# Mutating a minibinder against a guanylate kinase-like protein

The target is a guanylate kinase-like domain-containing protein from Desulfobulbaceae.

Target sequence: MKVVLITGASGSGKDSLLKGIKKNGQGHTRMVLIKRFITRPPDAHEENFFVDDSAFELLRNNDFFISCWQAHGNSYGIAANHLDSIRENSLAIVSVSRTAVKDFESKYPFVYTILVEVDRDTLKQRLLKRKREQGEAIDRRLQRQDIKVKARELIRFDNSAPLDQTVPVFNQLLSNLGAR

Starting binder: MSSKYEEVRDKVLEILKEKLPEKYRKTVEKMLSGPNGIGEAPSGVLLFVGLSLEEGEVNIELFPLKNVKKLSEEEKKDYEEIKKAVEEVEKLF

Here is the predicted structure of the unmutated complex.
Amino acid sequence: MKVVLITGASGSGKDSLLKGIKKNGQGHTRMVLIKRFITRPPDAHEENFFVDDSAFELLRNNDFFISCWQAHGNSYGIAANHLDSIRENSLAIVSVSRTAVKDFESKYPFVYTILVEVDRDTLKQRLLKRKREQGEAIDRRLQRQDIKVKARELIRFDNSAPLDQTVPVFNQLLSNLGAR
Amino acid sequence: MSSKYEEVRDKVLEILKEKLPEKYRKTVEKMLSGPNGIGEAPSGVLLFVGLSLEEGEVNIELFPLKNVKKLSEEEKKDYEEIKKAVEEVEKLF
Repeated sequence: MKVVLITGASGSGKDSLLKGIKKNGQGHTRMVLIKRFITRPPDAHEENFFVDDSAFELLRNNDFFISCWQAHGNSYGIAANHLDSIRENSLAIVSVSRTAVKDFESKYPFVYTILVEVDRDTLKQRLLKRKREQGEAIDRRLQRQDIKVKARELIRFDNSAPLDQTVPVFNQLLSNLGAR
Repeated sequence: MSSKYEEVRDKVLEILKEKLPEKYRKTVEKMLSGPNGIGEAPSGVLLFVGLSLEEGEVNIELFPLKNVKKLSEEEKKDYEEIKKAVEEVEKLF
């Protein structure tokens, strides 16, 4: 089993790339998108398991998660047992915070980390278009996009082009990783 | 939607209660009678049900709190029986 970690700043478009993943159509490697556990109430568009805060804490205290992190007022976790049940000829794909990379690398021998990047102008336009936010708040977000990721195998993926162009390239990248 | 999520959760609970032996009723009620809980099976194994909604699909997965490879024979028996029922219920959606 190979593990591919997807990370990137808010506005990088990583969620759209994940939605574009073509399962079982990438050569002979089975691709499995691993669902996260999230304390945010469910909506119609997310492939996550919902838990309330008390259940999340109970799971965390029982070593249920291989990795946990916090973002935007919510807790996120990846179930260790879910990954351990995946077949050895599979590519497990997991969206995580950059702080989670070490937890996976300490447990699995084959881990690739894809940092989804977007150029500064494209990110700024995406953040402005998404909401009419104050320019100062957007500038603070742009300042935080200089993310350093410590990873054994780091791959930078430029997601500045339109998604109809980058999704096929992303799928080809995953197919190539699965073939190694 | 949260109301759609609760509707599916409640239906999953009712079907599991019908499919499983009475000895598992408290276990599944603990897992599914609120947002999500941890149920204890007769062997003592602690279990959690992951429920997720995607466009037009319901995904249901049973998780033991400890590593499956470390379950005792009695724990594995309870886990596998409930897991089989969960898989059958998922196919109904």

All structures and binding changes here are computed, not measured.

## Trial 1

Is N36E/S52K predicted to strengthen or weaken the starting design's complex with the target?

Prediction: Weakens it greatly. Binder Asn36 hydrogen-bonds to the backbone of target Phe50, and binder Ser52 rests against target Lys35 and Phe49. The variant cannot be placed reliably, though a lysine beside target Lys35 could be repelled. The starting design remains the incumbent, the best so far.

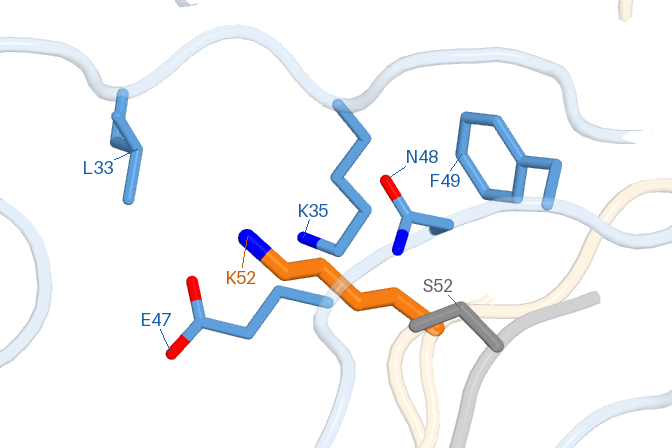
S52K overlaid on the earlier pose near target Lys35 and Phe49, with the old side chain gray, the new orange and target residues blue. The close-ups each come from a single predicted structure, whose polar contacts are dashed; the text counts only contacts that most of the models share.

## Trial 2

Does N36E/G50R reduce the binder's modelled affinity?

Prediction: Yes, it seems to fall sharply. Binder Gly50, on strand 2, grazes target Phe49 and may leave no room for arginine. With no dependable pose and N36E present again, the cause stays uncertain.

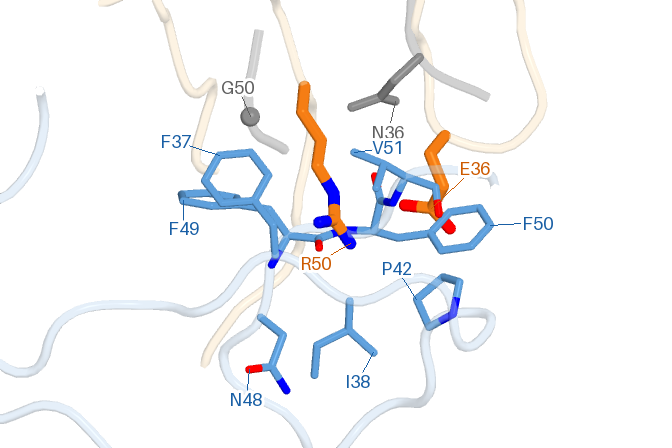
G50R and N36E overlaid on the earlier pose near target Phe37, Phe49 and Phe50.

## Trial 3

Up, down or flat: how is E61Q/L65Q expected to affect binding?

Prediction: Down. Binder Gln61 hydrogen-bonds to target His82, where glutamate packed, and adds contact with target Phe49. Binder Gln65, however, only skims target Leu59 and Asn62, where leucine packed. Lost hydrophobic contact may outweigh the new bond.

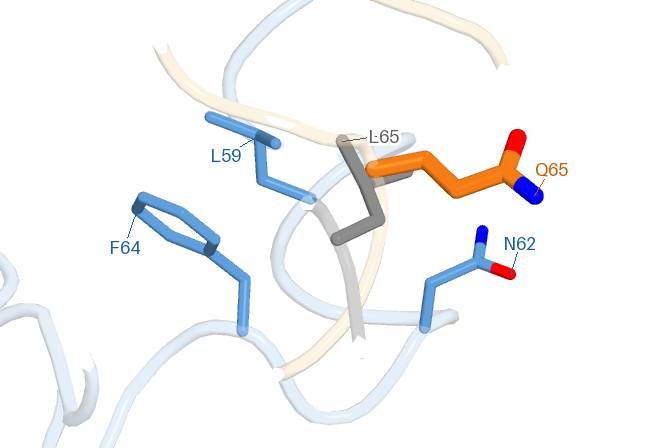
L65Q beside target Leu59, Asn62 and Phe64.

## Trial 4

Does M1Q/F48V make a better or a worse binder in the model?

Prediction: A better one, which becomes the incumbent. On strand 2, binder Phe48 packed against target Phe37, Val51 and Leu59; Val48 meets target Leu59 and Phe64. The smaller side chain may seat the sheet better, as binder Glu61 now reaches target Phe49. Binder residue 1 loses a faint contact with target Pro42, and neither mutation is tested alone.

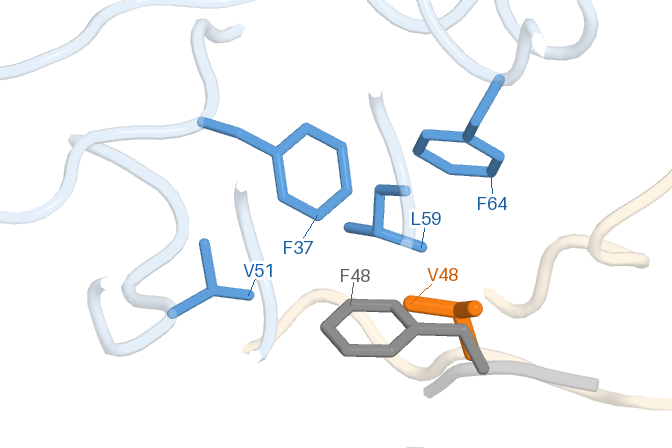
F48V among target Phe37, Val51, Leu59 and Phe64.

## Trial 5

What does N36Q/N59S do to the computed strength of the complex?

Prediction: Weakens it severely. Binder Asn36 now packs on target Ala55, and binder Asn59 on target Lys35. Both replacements make only glancing contact, so glutamine may fit poorly and serine may be too short.

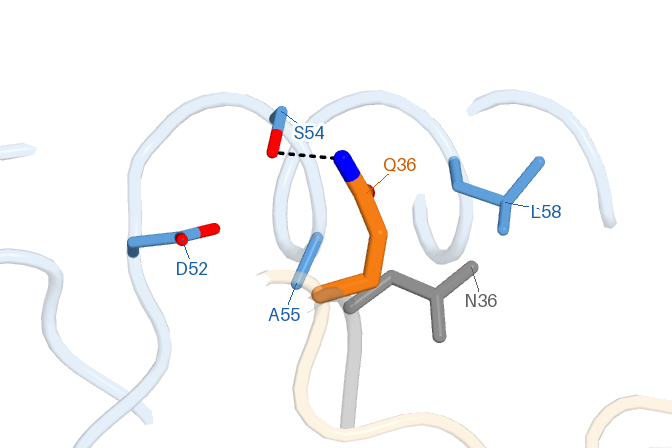
N36Q near target Asp52, Ser54 and Ala55.

## Trial 6

How would you characterise the impact of L51F/V68F on the modelled bound state?

Prediction: It is stabilised, and this variant becomes the incumbent. Binder Val68 packed on target Asn81 and hydrogen-bonded to it through the backbone. Phe68 lacks that bond but covers target Asn81 and Ser85, plausibly burying more surface. Binder residue 51 touches target Asn48, Phe49 and Phe50 only lightly, before and after. Either mutation could contribute.

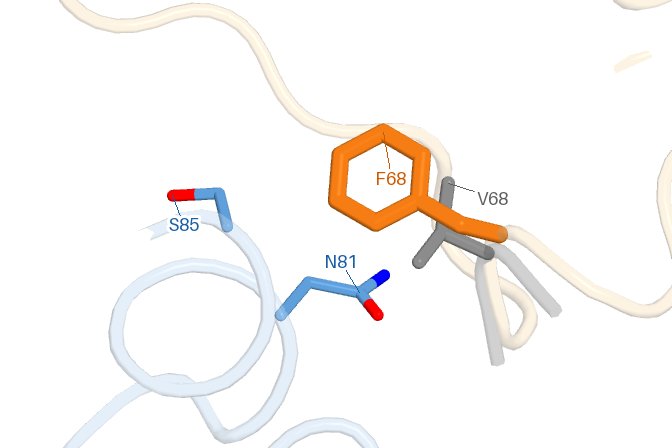
V68F beside target Asn81 and Ser85.

## Trial 7

Should N36I/E61H strengthen or weaken the predicted complex?

Prediction: Weakens it greatly. Binder residue 36 is now marginal to the interface with either side chain. His61, on binder strand 3, keeps glutamate's contact with target Phe49 but loses target His82, which may prefer an acidic neighbour.

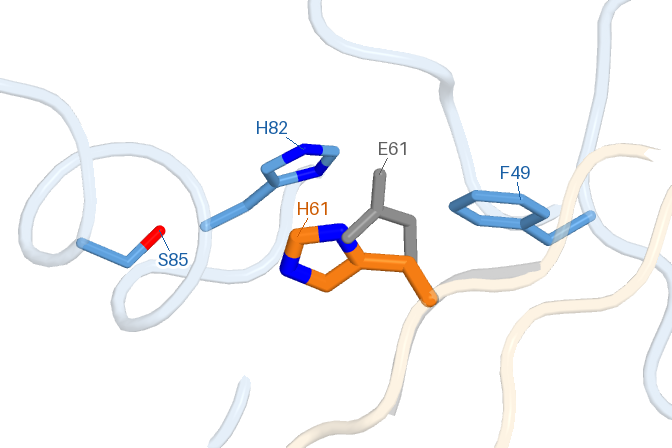
E61H near target Phe49, His82 and Ser85.

## Trial 8

Does G50A/L53K lower the computed affinity?

Prediction: Yes, apparently by a lot. Binder Ala50 packs on target Phe37 and Phe49, which glycine only brushed, and residue 53 stays peripheral. New polar bonds form, but binder Asn59 leaves target Lys35 and binder Glu61 leaves target His82. The added methyl may shift the sheet, or lysine may unsettle it.

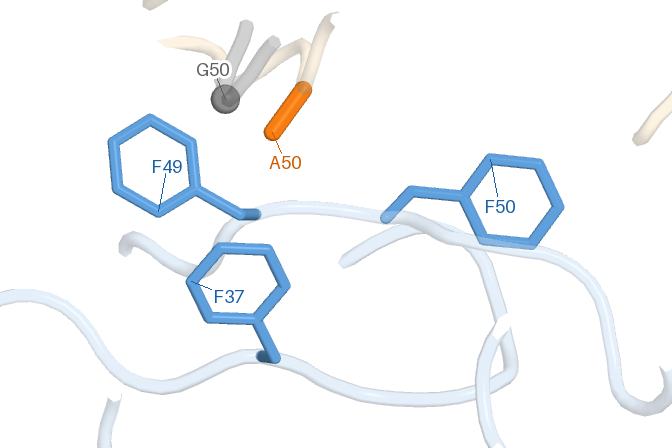
G50A beside target Phe37, Phe49 and Phe50.

## Trial 9

Up, down or flat: where does P35L/F68L take predicted binding?

Prediction: Flat, so the incumbent stays. Binder Leu35 keeps proline's backbone hydrogen bond with target Asp52 and adds packing on target Pro42, Phe50 and Val51. Binder Leu68 holds target Asn81 but loses Ser85. Gain and loss may cancel.

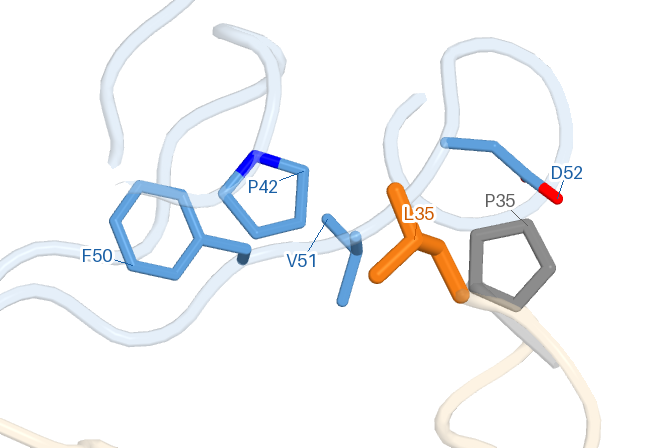
P35L among target Pro42, Phe50, Val51 and Asp52.

## Trial 10

Would you expect F51H/L53F to give a better or a worse binder?

Prediction: A much worse one. Both binder positions lie on strand 2 and scarcely meet the target, before or after. Binder Glu61 loses target His82, but the mutated residues' own contacts do not explain the drop.

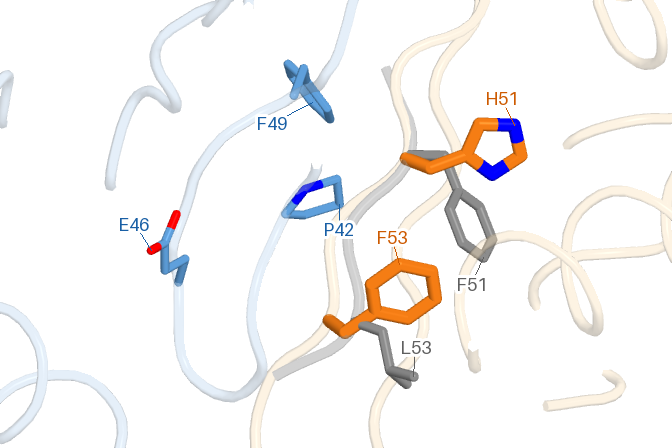
L53F and F51H near target Pro42, Glu46 and Phe49.

## Trial 11

What does Y5F/I38A do to the complex's predicted strength?

Prediction: Weakens it considerably. Binder residue 5, in helix 1, moves from target Pro42 to Phe50. On strand 1, binder Ile38 packed against target Ala55 and Leu59, whereas alanine just reaches target Leu58, probably leaving that hydrophobic patch underfilled.

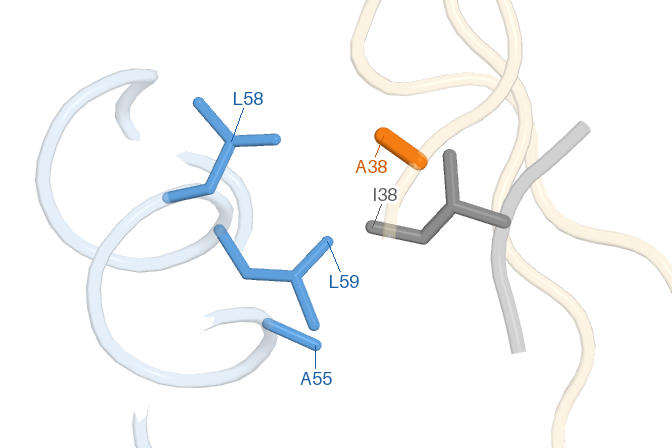
I38A facing target Ala55, Leu58 and Leu59.

## Trial 12

How does F63M/N67K affect the computed bound state?

Prediction: It is strongly destabilised. Binder Phe63 spans target Phe37, Phe64, Asn81 and His82. Methionine keeps both phenylalanines and gains target Leu59 but loses the other two, suggesting that a flat ring fits best. Binder residue 67 loses its slight contact with target Asn81 and Asp84.

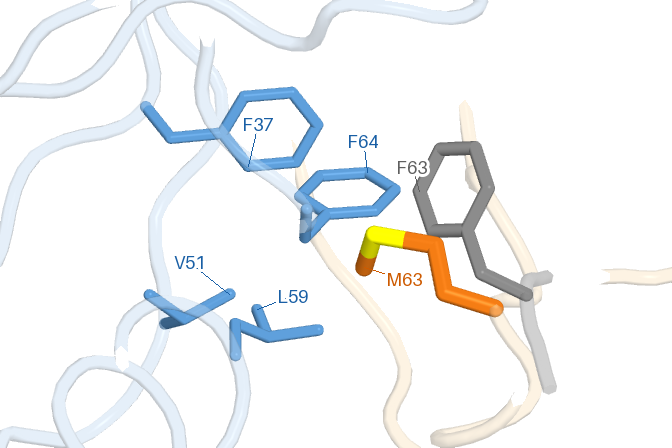
F63M near target Phe37, Leu59 and Phe64, with the old binder overlaid on the new pose.

## Trial 13

Does N36V/L65I strengthen or weaken the modelled complex?

Prediction: Neither, and the incumbent stays. Binder residue 36 remains marginal. Binder Ile65 retains target Leu59 and Asn62, though not leucine's contacts with target Leu58 and Phe64. Unlike glutamine, it stays hydrophobic, which may suffice.

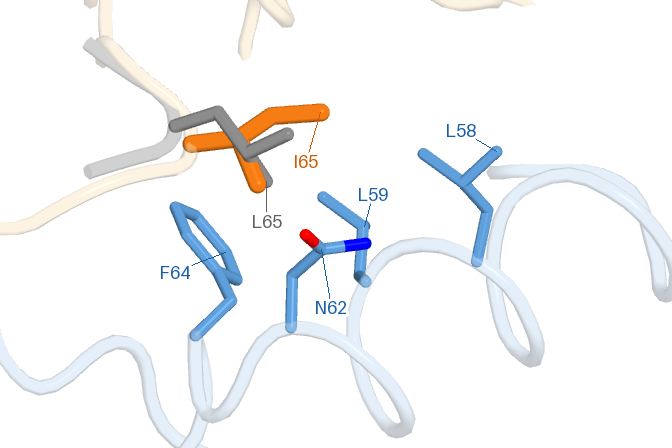
L65I beside target Leu58, Leu59, Asn62 and Phe64.

## Trial 14

Does S52V/E61M reduce the expected affinity?

Prediction: Yes, it seems to drop steeply. Binder Val52 still packs on target Lys35 and Phe49, and binder Met61 on target Phe49 and His82. Both sites lose polarity beside basic target residues, a possible cost, and binder Val48, Asn59 and Phe63 each lose a contact.

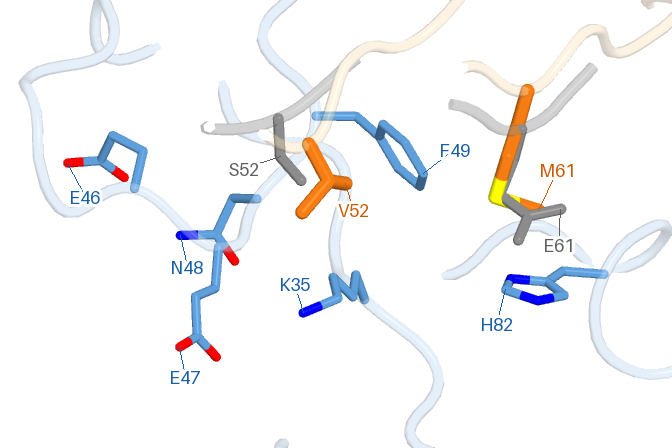
S52V and E61M near target Lys35, Phe49 and His82.

## Trial 15

Up, down or flat: what is E57R/P64A predicted to do to binding?

Prediction: Far down. Binder residue 57 has no lasting target contact in either form. Binder Ala64 keeps proline's backbone hydrogen bond to target Asn81, but binder Phe63 and Lys66 both release that residue. Proline's rigidity may hold this segment in place.

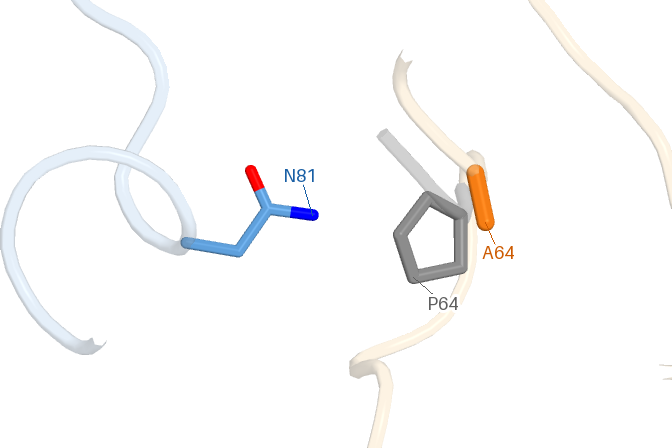
P64A beside target Asn81.

## Trial 16

Is the F51Y/E61M variant modelled as a better or a worse binder?

Prediction: A far worse one. Binder Tyr51 stays peripheral, while binder Met61 keeps target His82 but loses target Phe49. Both methionine variants fare badly, hinting that the glutamate matters, though the added hydroxyl at 51 could also hurt.

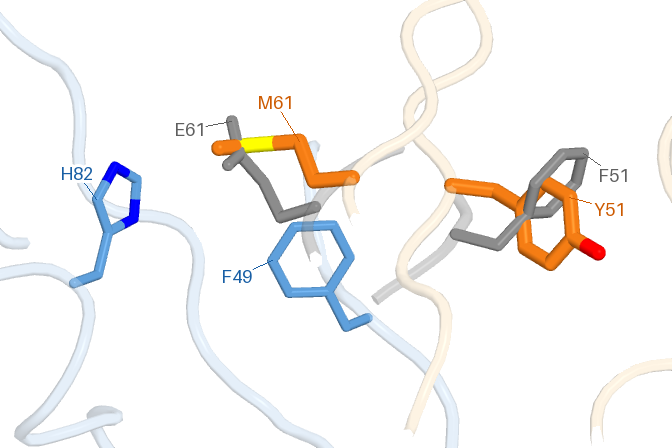
E61M and F51Y near target Phe49 and His82.

## Trial 17

What does I38E/L53S do to the strength of the computed complex?

Prediction: Weakens it greatly. Binder Glu38 makes no stable target contact, abandoning isoleucine's packing on target Ala55 and Leu59. Like alanine, it probably fails to cover this nonpolar patch. Binder residue 53 still only grazes target Ala44.

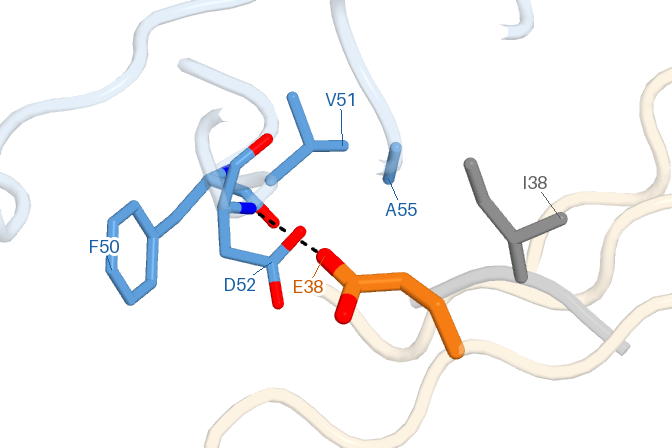
I38E near target Val51, Asp52 and Ala55, with the old binder overlaid on the new pose.

## Trial 18

What impact does E61L/N67F have on the predicted bound state?

Prediction: It is heavily destabilised. Binder Leu61 preserves packing on target Phe49 and His82, residue 67 remains at the rim, and binder Asn59 loses target Lys35. Packing alone may not replace glutamate's charge.

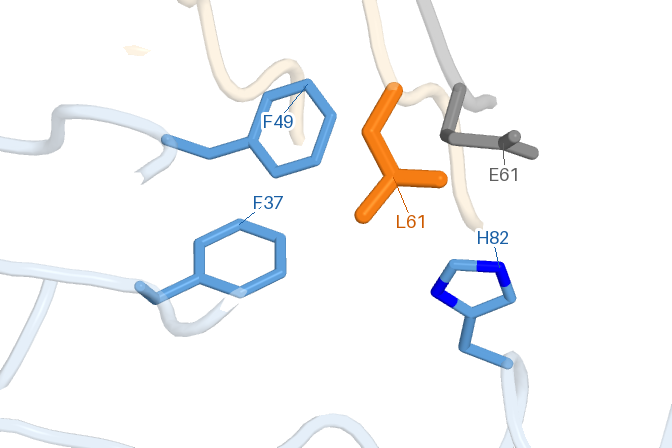
E61L near target Phe37, Phe49 and His82.

## The best design

The trial 6 variant, carrying M1Q/F48V/L51F/V68F, is the overall best. It is predicted to bind far better than the start, with a confidently modelled interface.

Final binder: QSSKYEEVRDKVLEILKEKLPEKYRKTVEKMLSGPNGIGEAPSGVLLVVGFSLEEGEVNIELFPLKNFKKLSEEEKKDYEEIKKAVEEVEKLF

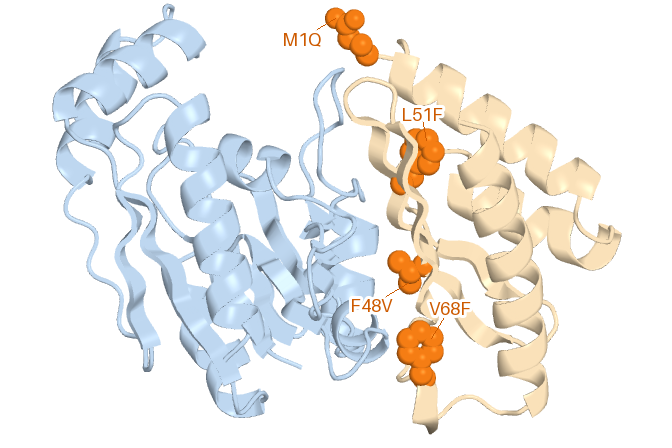
The final complex, with the target pale blue, the binder pale orange and side chains that differ from the start as orange spheres.

## What the target wants

Because mutations come in pairs, individual preferences are inferences. The predictions favor hydrophobic cover for target Phe37, Ala55, Leu59 and Phe64, supplied by binder Ile38, a compact Val48, an aromatic Phe63 and leucine or isoleucine at 65. Around target Asn81, they favor backbone hydrogen bonds from binder Pro64 and Lys66, plus a large nonpolar residue at 68.

Near target Lys35, Phe49 and His82, they favor keeping binder Gly50 and the polar Ser52, Asn59 and Glu61. Every variant replacing Glu61 or Leu53 fares worse, although Leu53 hardly touches the target.

The predictions argue against shrinking or charging binder residue 38, enlarging 50, putting polar groups at 51 or 65, and removing the ring at 63 or the proline at 64.